The target is a bacterial regulatory protein with this sequence: MKRIPVDTTKLRILAAGQPAPATNPDGSPRLNRAGQALTNVPVLVLAEGGRPESVNVRVPSPVPPLGDLAPLRFTGLVAWHWTLDNGRSGVSLTAEAVHVDGAPKAASAGSR

Its binding site spans several strands and adjoining loops, where arginines lie beside exposed tryptophans and leucines. Every structure, contact and effect on binding described here is a computed estimate, and none has been measured.

We begin with an 85-residue helical minibinder: SPAAAAALLEEVFMGGEAAANYDLADVDDALGDVDEVFASMSKKQLKELKKGMKKYKKKYGIDEPENEAAYNQLMRSLEKEMRKQ

Backbone model:
């Protein structure tokens, strides 16, 4: 039942749609326990030798618009498995942050 | 700690509208060993929590499958502990 860290060093993760705020059915923002608003980031996860998986990753920060299939890097990516009483099951993913892999940093001034 | 986890459950399911915005899957993860938490609560506390959980579901609904799974697991564990006591 516990969340399991995901090793992303052997995965390719690509943007599969635009990030969108996670909302409750009444339209209010969905928050984590720290009160931070959550964003759903649709992605494709590619593992060597495996079938591509289409999933959402939730992060506790705004995410700017993403390019089609932009390569993404998540910090602190974790998974947990859920099972419903009707036998349906799946995996939910969360992360602490997301970045476009290889994108230049905003200030670049921190690079030497 | 079991006491901090019990307080979180009461905040989420018996608190105000702002607490209802919280992601139940995240709440469930923060509780840790749910069976240990419920074992630390009296039968009266469990009964009041069960009432709050039913009221929460009726008022706000459960819309994501991971949140539905978390709610169902919490209710199942709560009812299991109530039967033991």
């Amino acid at each position: 039942m516990k969340r399991i860290p995901v090793d992303t060093t052997k995965l390719r993760i690509l943007a599969a749609g635009q990030p969108a705020p996670a909302t409750n059915p009444d339209g209010s923002p969905r928050l984590n326990r720290a009160g931070q608003a959550l964003t759903n980031v649709p992605v494709l996860v590619l593992a060597e030798g495996g079938r591509p998986e289409s999933v959402n990753v939730r992060v506790p920060s705004p995410v700017p618009p993403l390019g089609d299939l932009a390569p993404l890097r998540f910090t602190g990516l974790v998974a947990w498995h859920w099972t419903l009483d009707n036998g349906r099951s799946g995996v939910s993913l969360t992360a602490e942050a997301v970045h476009v892999d290889g994108a230049p940093k905003a200030a670049s001034a921190g690079s030497r | 700690s079991p006491a901090a986890a019990a307080a979180l459950l009461e905040e989420v399911f018996m608190g105000g509208e702002a607490a209802a915005n919280y992601d139940l899957a995240d709440v469930d993860d923060a509780l840790g060993d749910v069976d240990e938490v419920f074992a630390s609560m009296s039968k009266k506390q469990l009964k009041e929590l069960k009432k709050g959980m039913k009221k929460y579901k009726k008022k706000y609904g459960i819309d994501e499958p991971e949140n539905e799974a978390a709610y169902n697991q919490l209710m199942r564990s709560l009812e299991k502990e109530m039967r033991k006591q």

Binder Asn21 and Asp23 form backbone hydrogen bonds with target Leu31. Acidic binder residues pair with target Arg3, Arg30 and Arg58, while the binder's helix 6 lies against target Trp82 and Leu84. Each variant is made from, and compared with, the best binder so far, which we call the template.

P65Y/E66S is predicted to weaken binding. In helix 6 of the template, both residues rest on target Trp82, and Glu66 also meets target Ser92 and forms a salt bridge with target Arg58. The variant cannot be placed reliably, and the two edits' effects cannot be separated.

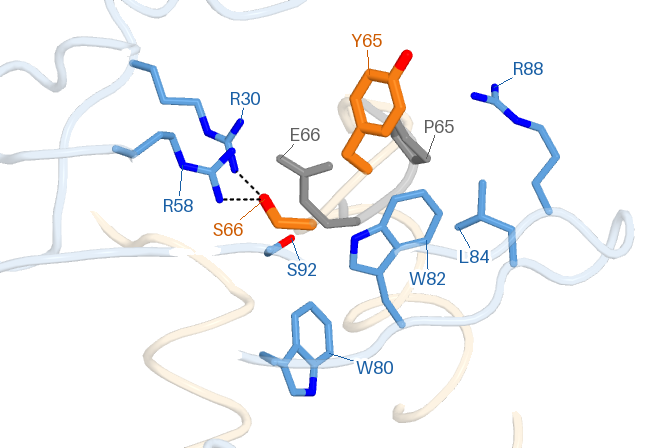
P65Y/E66S near target Arg58, Trp82 and Ser92, with old side chains gray, new ones orange and target residues blue. Each close-up shows one of several predicted models, with close polar atoms joined by dashes; only those that persist from model to model count as bonds in the text.

Per the model, D28Y probably boosts affinity for the target. Binder Asp28, in helix 3, has no stable partner. The tyrosine lies against target Trp80, and its backbone hydrogen-bonds to target Lys2. Covering an exposed tryptophan with an aromatic ring plausibly explains the gain, and D28Y enters the template.

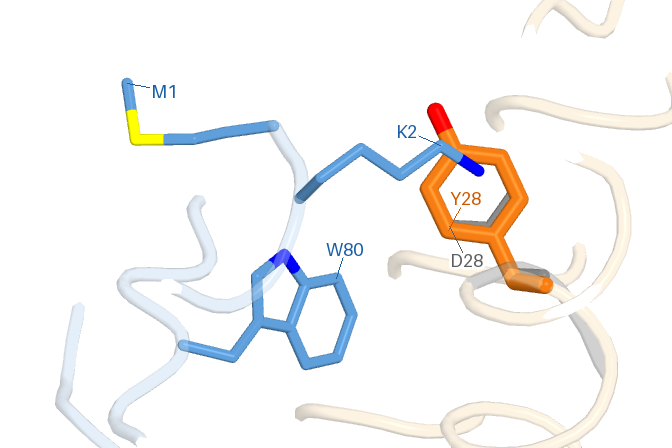
D28Y beside target Met1, Lys2 and Trp80.

If the binder takes on Q73N/R76K, its engagement with the target is expected to be enhanced. In helix 6, Asn73 grazes target Trp80 where glutamine had no lasting contact, and Lys76 preserves the salt bridge to target Asp85. These small differences do not clearly explain the gain. Both edits are carried forward.

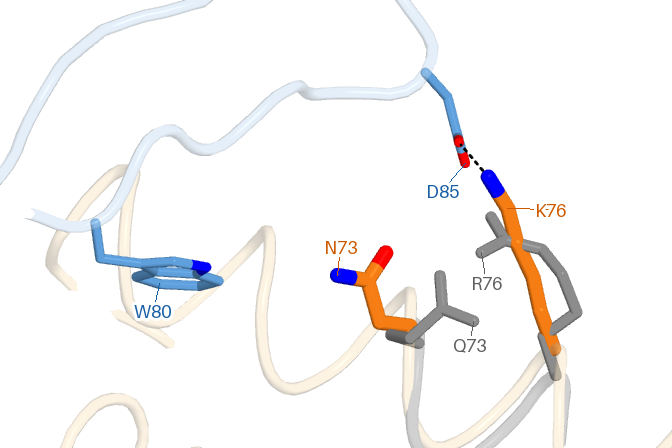
Q73N/R76K with target Trp80 and Asp85.

Relative to the template, P65W seems to disfavor complex formation in the model. Proline touches only target Trp82, whereas tryptophan also reaches target Leu84 and Arg88. A wider contact is thus no guarantee of improvement; perhaps the bulky ring fits poorly here.

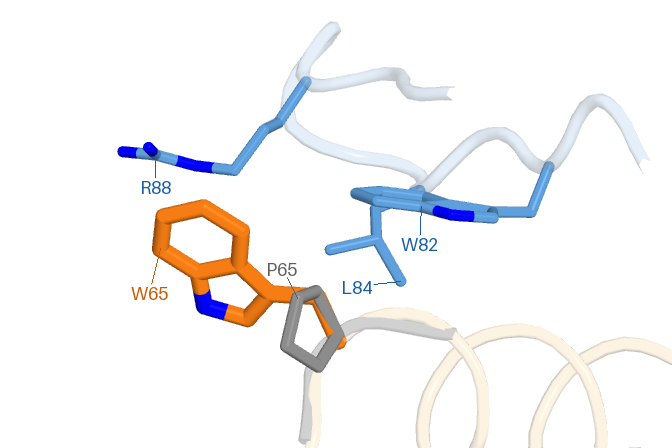
P65W against target Trp82, Leu84 and Arg88.

With E64Q, the modelled association seems to deteriorate. Glu64, in the binder loop before helix 6, forms salt bridges with target Arg30 and Arg58, and glutamine holds neither. Since the two side chains are similar in size, charge is probably what matters.

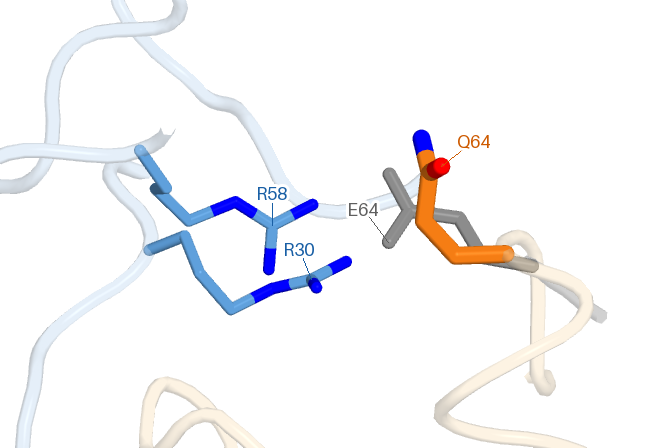
E64Q near target Arg30 and Arg58.

E66K/A70E greatly weakens predicted binding. Binder Glu66 sits against target Trp80, Trp82 and Ser92, while binder Ala70 just reaches that same Trp80. The variant has no dependable placement. Lysine may be repelled by nearby target Arg58, although the new glutamate could also be responsible.

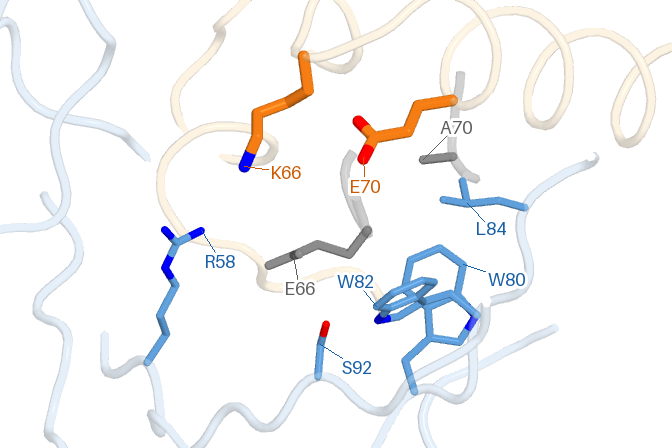
E66K/A70E laid onto the earlier design's pose, near target Arg58, Trp80 and Trp82.

According to the model, A25N probably lowers affinity. Both alanine and asparagine contact target Trp80 from helix 3, but in the variant binder Tyr28 loses its hold on that ring. A polar amide may be a poor neighbor for this aromatic surface.

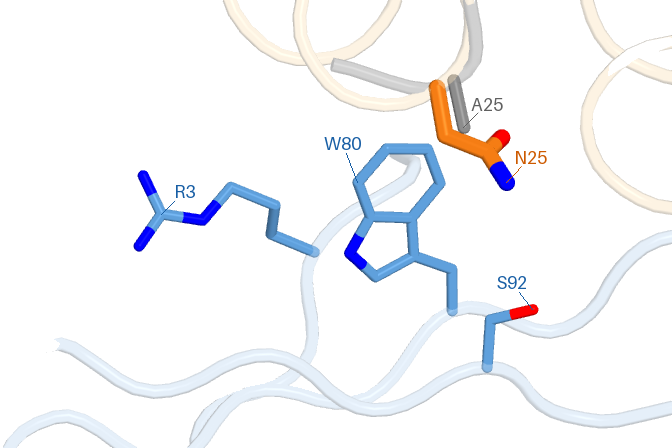
A25N among target Arg3, Trp80 and Ser92.

If the binder takes on E66A/E68Y, its predicted engagement is severely impaired. Alanine removes most of the side chain that meets target Trp80, Trp82 and Ser92, and tyrosine replaces a glutamate resting on target Leu84. No trustworthy complex emerges, and either edit could contribute.

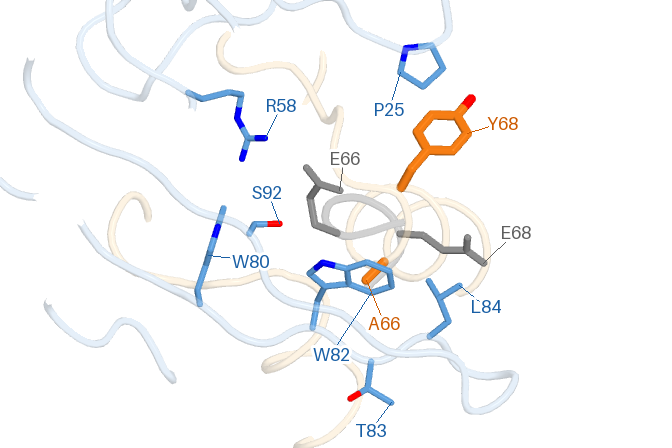
E66A/E68Y with target Trp80, Trp82, Leu84 and Ser92.

Compared with the template, Y22I/D26W/K76H is computed to strongly disfavor complex formation. Binder Tyr22 normally leans on target Leu31, while binder Asp26 and Lys76 pair with target Arg3 and Asp85, respectively. Giving up both charges may be costly, but the variant's position is too uncertain to tell.

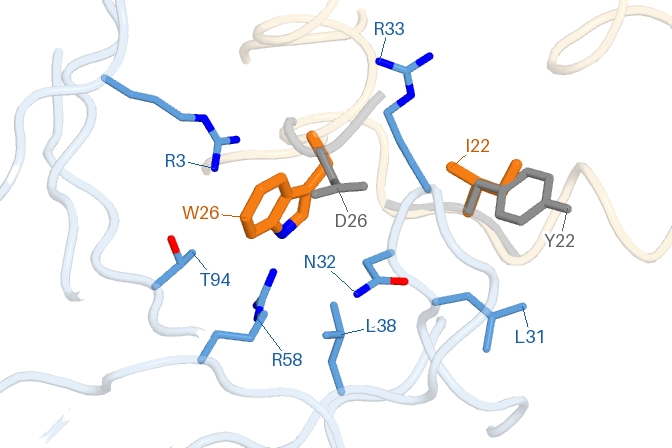
The Y22I and D26W edits near target Arg3, Leu31, Asn32 and Arg33.

With D23E/D26E, association seems to worsen in the prediction. Each acid grows by one carbon. Binder Glu23 keeps its partners, but binder Glu26 leaves target Arg3, Asn32 and Arg33 for Trp80. Binder Tyr22, Tyr28 and Glu64 also lose contacts, suggesting that even edits that conserve charge can unsettle the interface.

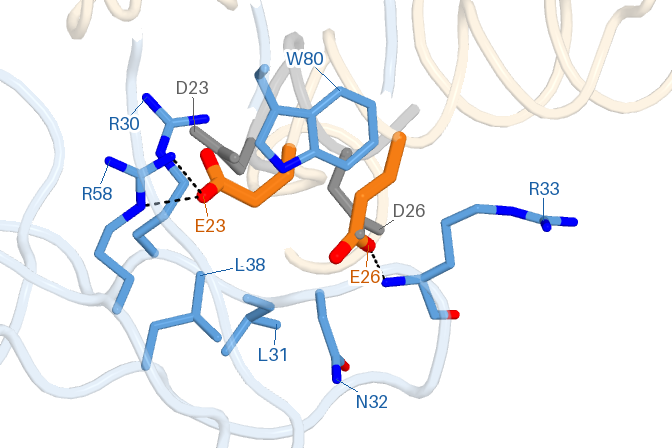
D23E/D26E with target Arg30, Arg33, Arg58 and Trp80.

A25L improves predicted binding. Leucine retains alanine's contact with target Trp80 and extends to target Met1, although binder Asp26 loses its salt bridge to target Arg3. Taken with the asparagine result, this suggests that position 25 prefers a nonpolar side chain and has room for a larger one. The template now includes A25L.

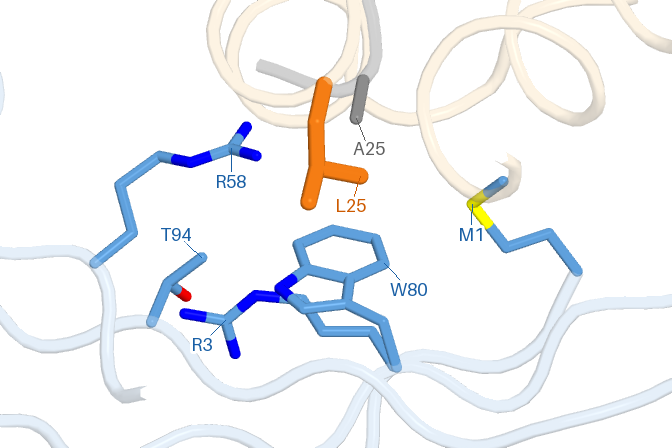
A25L beside target Met1, Arg3 and Trp80.

Per the model, E66N probably lowers affinity sharply. In this template, Glu66 pairs with target Arg58, lies against target Trp82 and hydrogen-bonds to target Ser92. The asparagine variant finds no convincing placement. Asparagine is both shorter and neutral, so this edit cannot distinguish reach from charge.

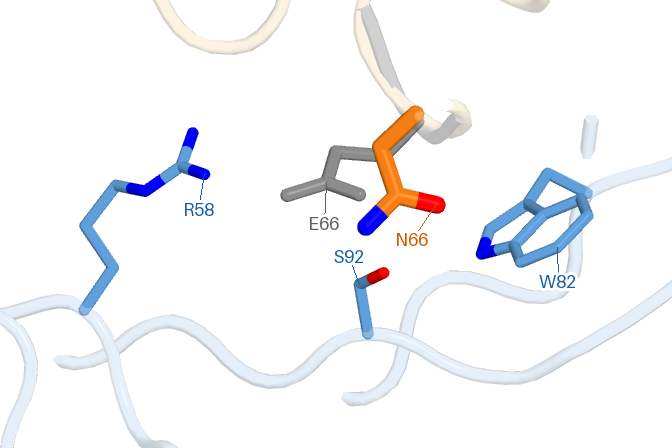
E66N laid onto the earlier design's pose, with target Arg58, Trp82 and Ser92.

If the binder takes on E79K, its engagement is expected to be roughly preserved. Neither side chain makes lasting contact from this part of helix 6, which presumably explains why reversing the charge matters so little. The template keeps Glu79.

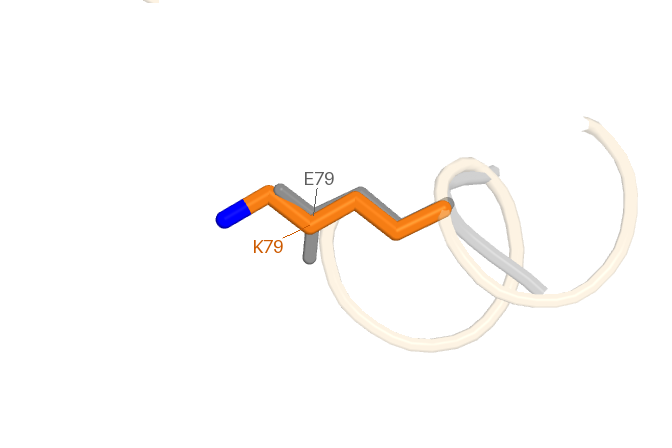
E79K, with no target residue close enough to be drawn.

Relative to the template, N67K seems to disfavor the modelled complex. Binder Asn67, in helix 6, brushes target Arg30 and Arg58, whereas lysine engages nothing steadily. Its positive charge may be unwelcome beside these arginines. Contacts also shift elsewhere, with binder Tyr28 leaving target Trp80.

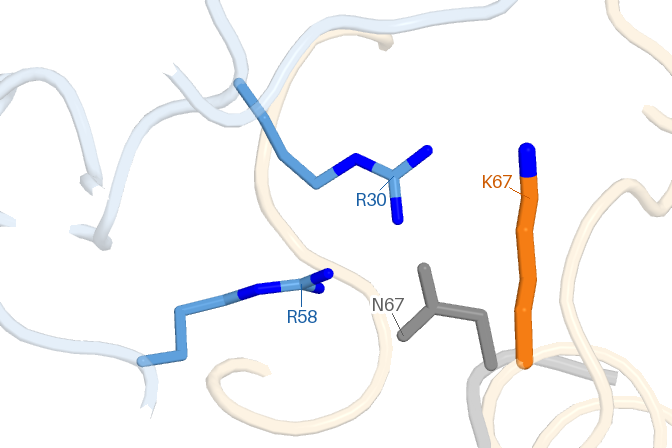
N67K near target Arg30 and Arg58.

With E64V, the computed association deteriorates badly. Binder Glu64 only skims target Arg30 and Arg58 in the current template, yet the valine variant cannot be positioned with confidence. As with glutamine, the likely cost is losing a negative charge near the arginines, and valine's branched shape may also strain the loop.

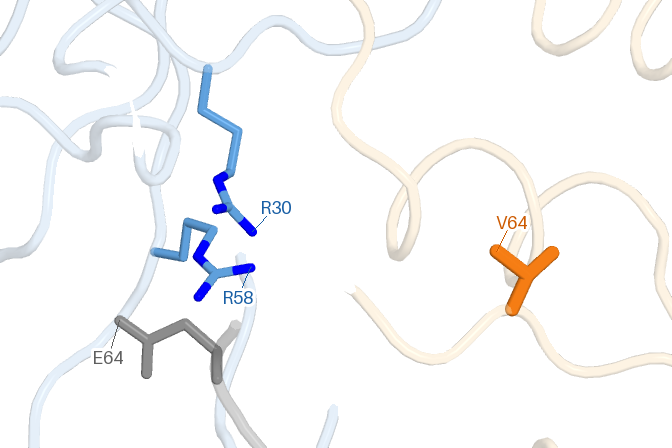
E64V laid onto the earlier design's pose, beside target Arg30 and Arg58.

Y22P/L25Q/D63E is predicted to weaken binding greatly. In the template, Tyr22 covers the target loop from Leu31 to Arg33, Leu25 meets target Met1 and Trp80, and Asp63 pairs with target Arg30. Proline could distort the binder loop and glutamine adds polarity to a nonpolar contact, but without a reliable complex these remain guesses.

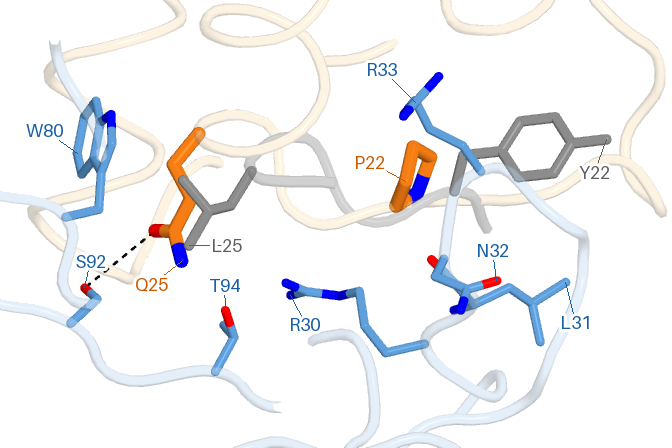
The Y22P and L25Q edits near target Leu31, Asn32, Arg33 and Trp80.

By the model's estimate, D23E/E66D/E68R probably lowers affinity a great deal. Binder Glu23 and Asp66 maintain the existing salt bridges. Binder Arg68 still touches target Leu84 but brings a positive charge close to target Arg88. Repulsion is a plausible cause, though the altered lengths of the acids may also count.

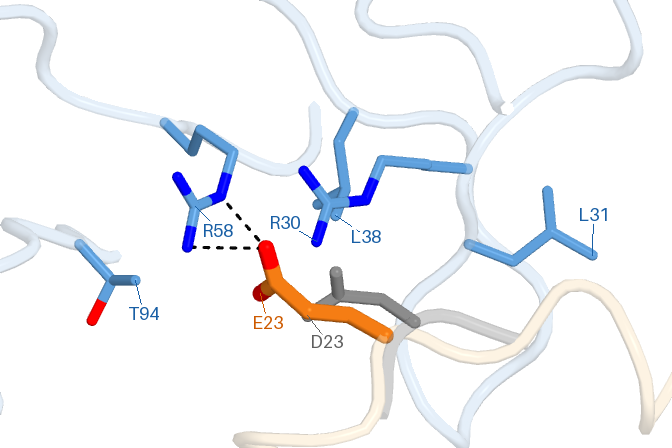
The D23E edit with target Arg30, Leu31, Leu38 and Arg58.

If the binder takes on D26E/P65E/E66Q, its predicted engagement is enhanced. Binder Glu26 trades target Arg33 for Leu38 while staying on target Asn32. Binder Glu65 keeps proline's contact with target Trp82, adds target Leu84 and forms a salt bridge with target Arg88. Binder Gln66 gives up the bridge to target Arg58 but remains against target Trp82 and Ser92.

The new charge pair may offset the lost one, and glutamine may be tolerated because it has glutamate's length. No single edit can be credited, and all three pass into the template.

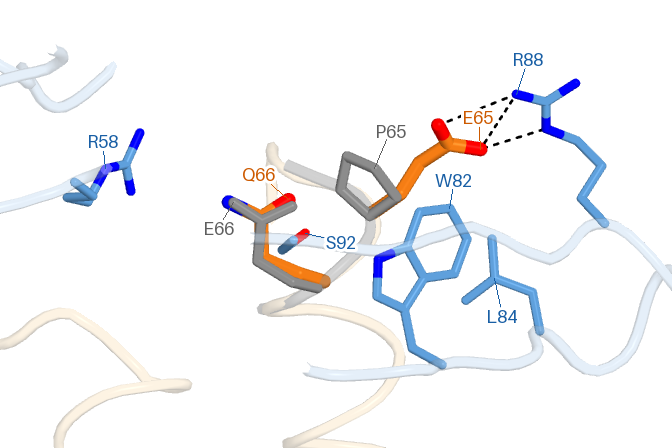
The P65E and E66Q edits among target Arg58, Trp82, Leu84, Arg88 and Ser92.

Against this template, Y22F/A69Y is computed to strongly disfavor complex formation. Binder Phe22 keeps target Leu31 and Asn32 but loses Arg33, while binder Tyr69 touches target Trp82 as alanine did. Binder Leu25 and Ala70 both lose target Met1. The missing hydroxyl at 22 or the added bulk at 69 could be responsible.

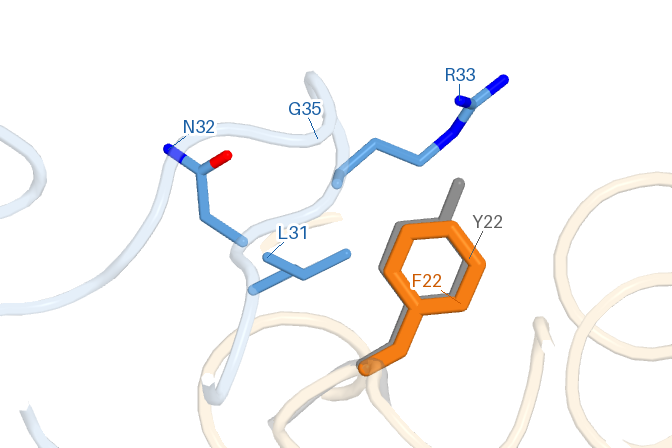
The Y22F edit beside target Leu31, Asn32 and Arg33.

The best design overall carries A25L/D26E/D28Y/P65E/E66Q/Q73N/R76K. Its interface is confidently modelled, and it is predicted to bind far better than the starting design. Its sequence is: SPAAAAALLEEVFMGGEAAANYDLLEVYDALGDVDEVFASMSKKQLKELKKGMKKYKKKYGIDEEQNEAAYNNLMKSLEKEMRKQ

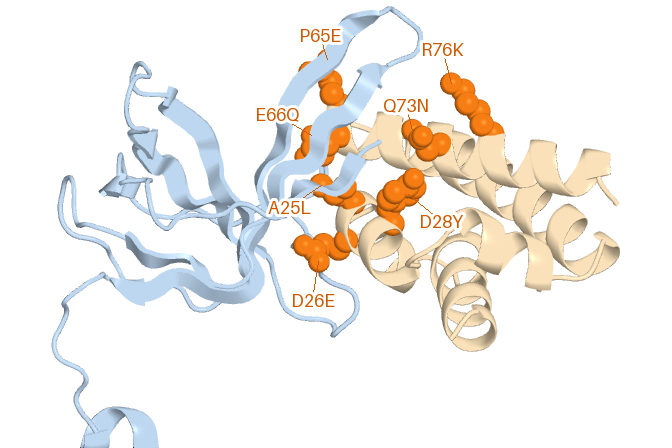
The final complex, with the target pale blue, the binder pale orange and side chains that differ from the start as orange spheres.

The predictions favor a binder that answers the target's arginines with acids. Binder Asp23 and Glu64 pair with target Arg30 and Arg58, and binder Asp63, Asp29 and Glu65 pair with target Arg30, Arg3 and Arg88, respectively. Binder Lys76 supplies the opposite charge for target Asp85. Along the target loop around Leu31, binder Asn21 and Asp23 provide backbone hydrogen bonds, with Tyr22 packed between them.

They also favor covering target Met1 and Trp80 with a nonpolar side chain at binder position 25 and an aromatic one at 28. Against target Trp82 and Ser92, binder position 66 appears to need the reach of glutamate or glutamine. The changes to avoid are neutralizing binder position 64, shortening 66, making 25 polar and placing a bulky ring at 65. Positive charge at binder positions 66 to 68 and replacement of Tyr22 also look unfavorable, though that evidence comes mostly from combined edits.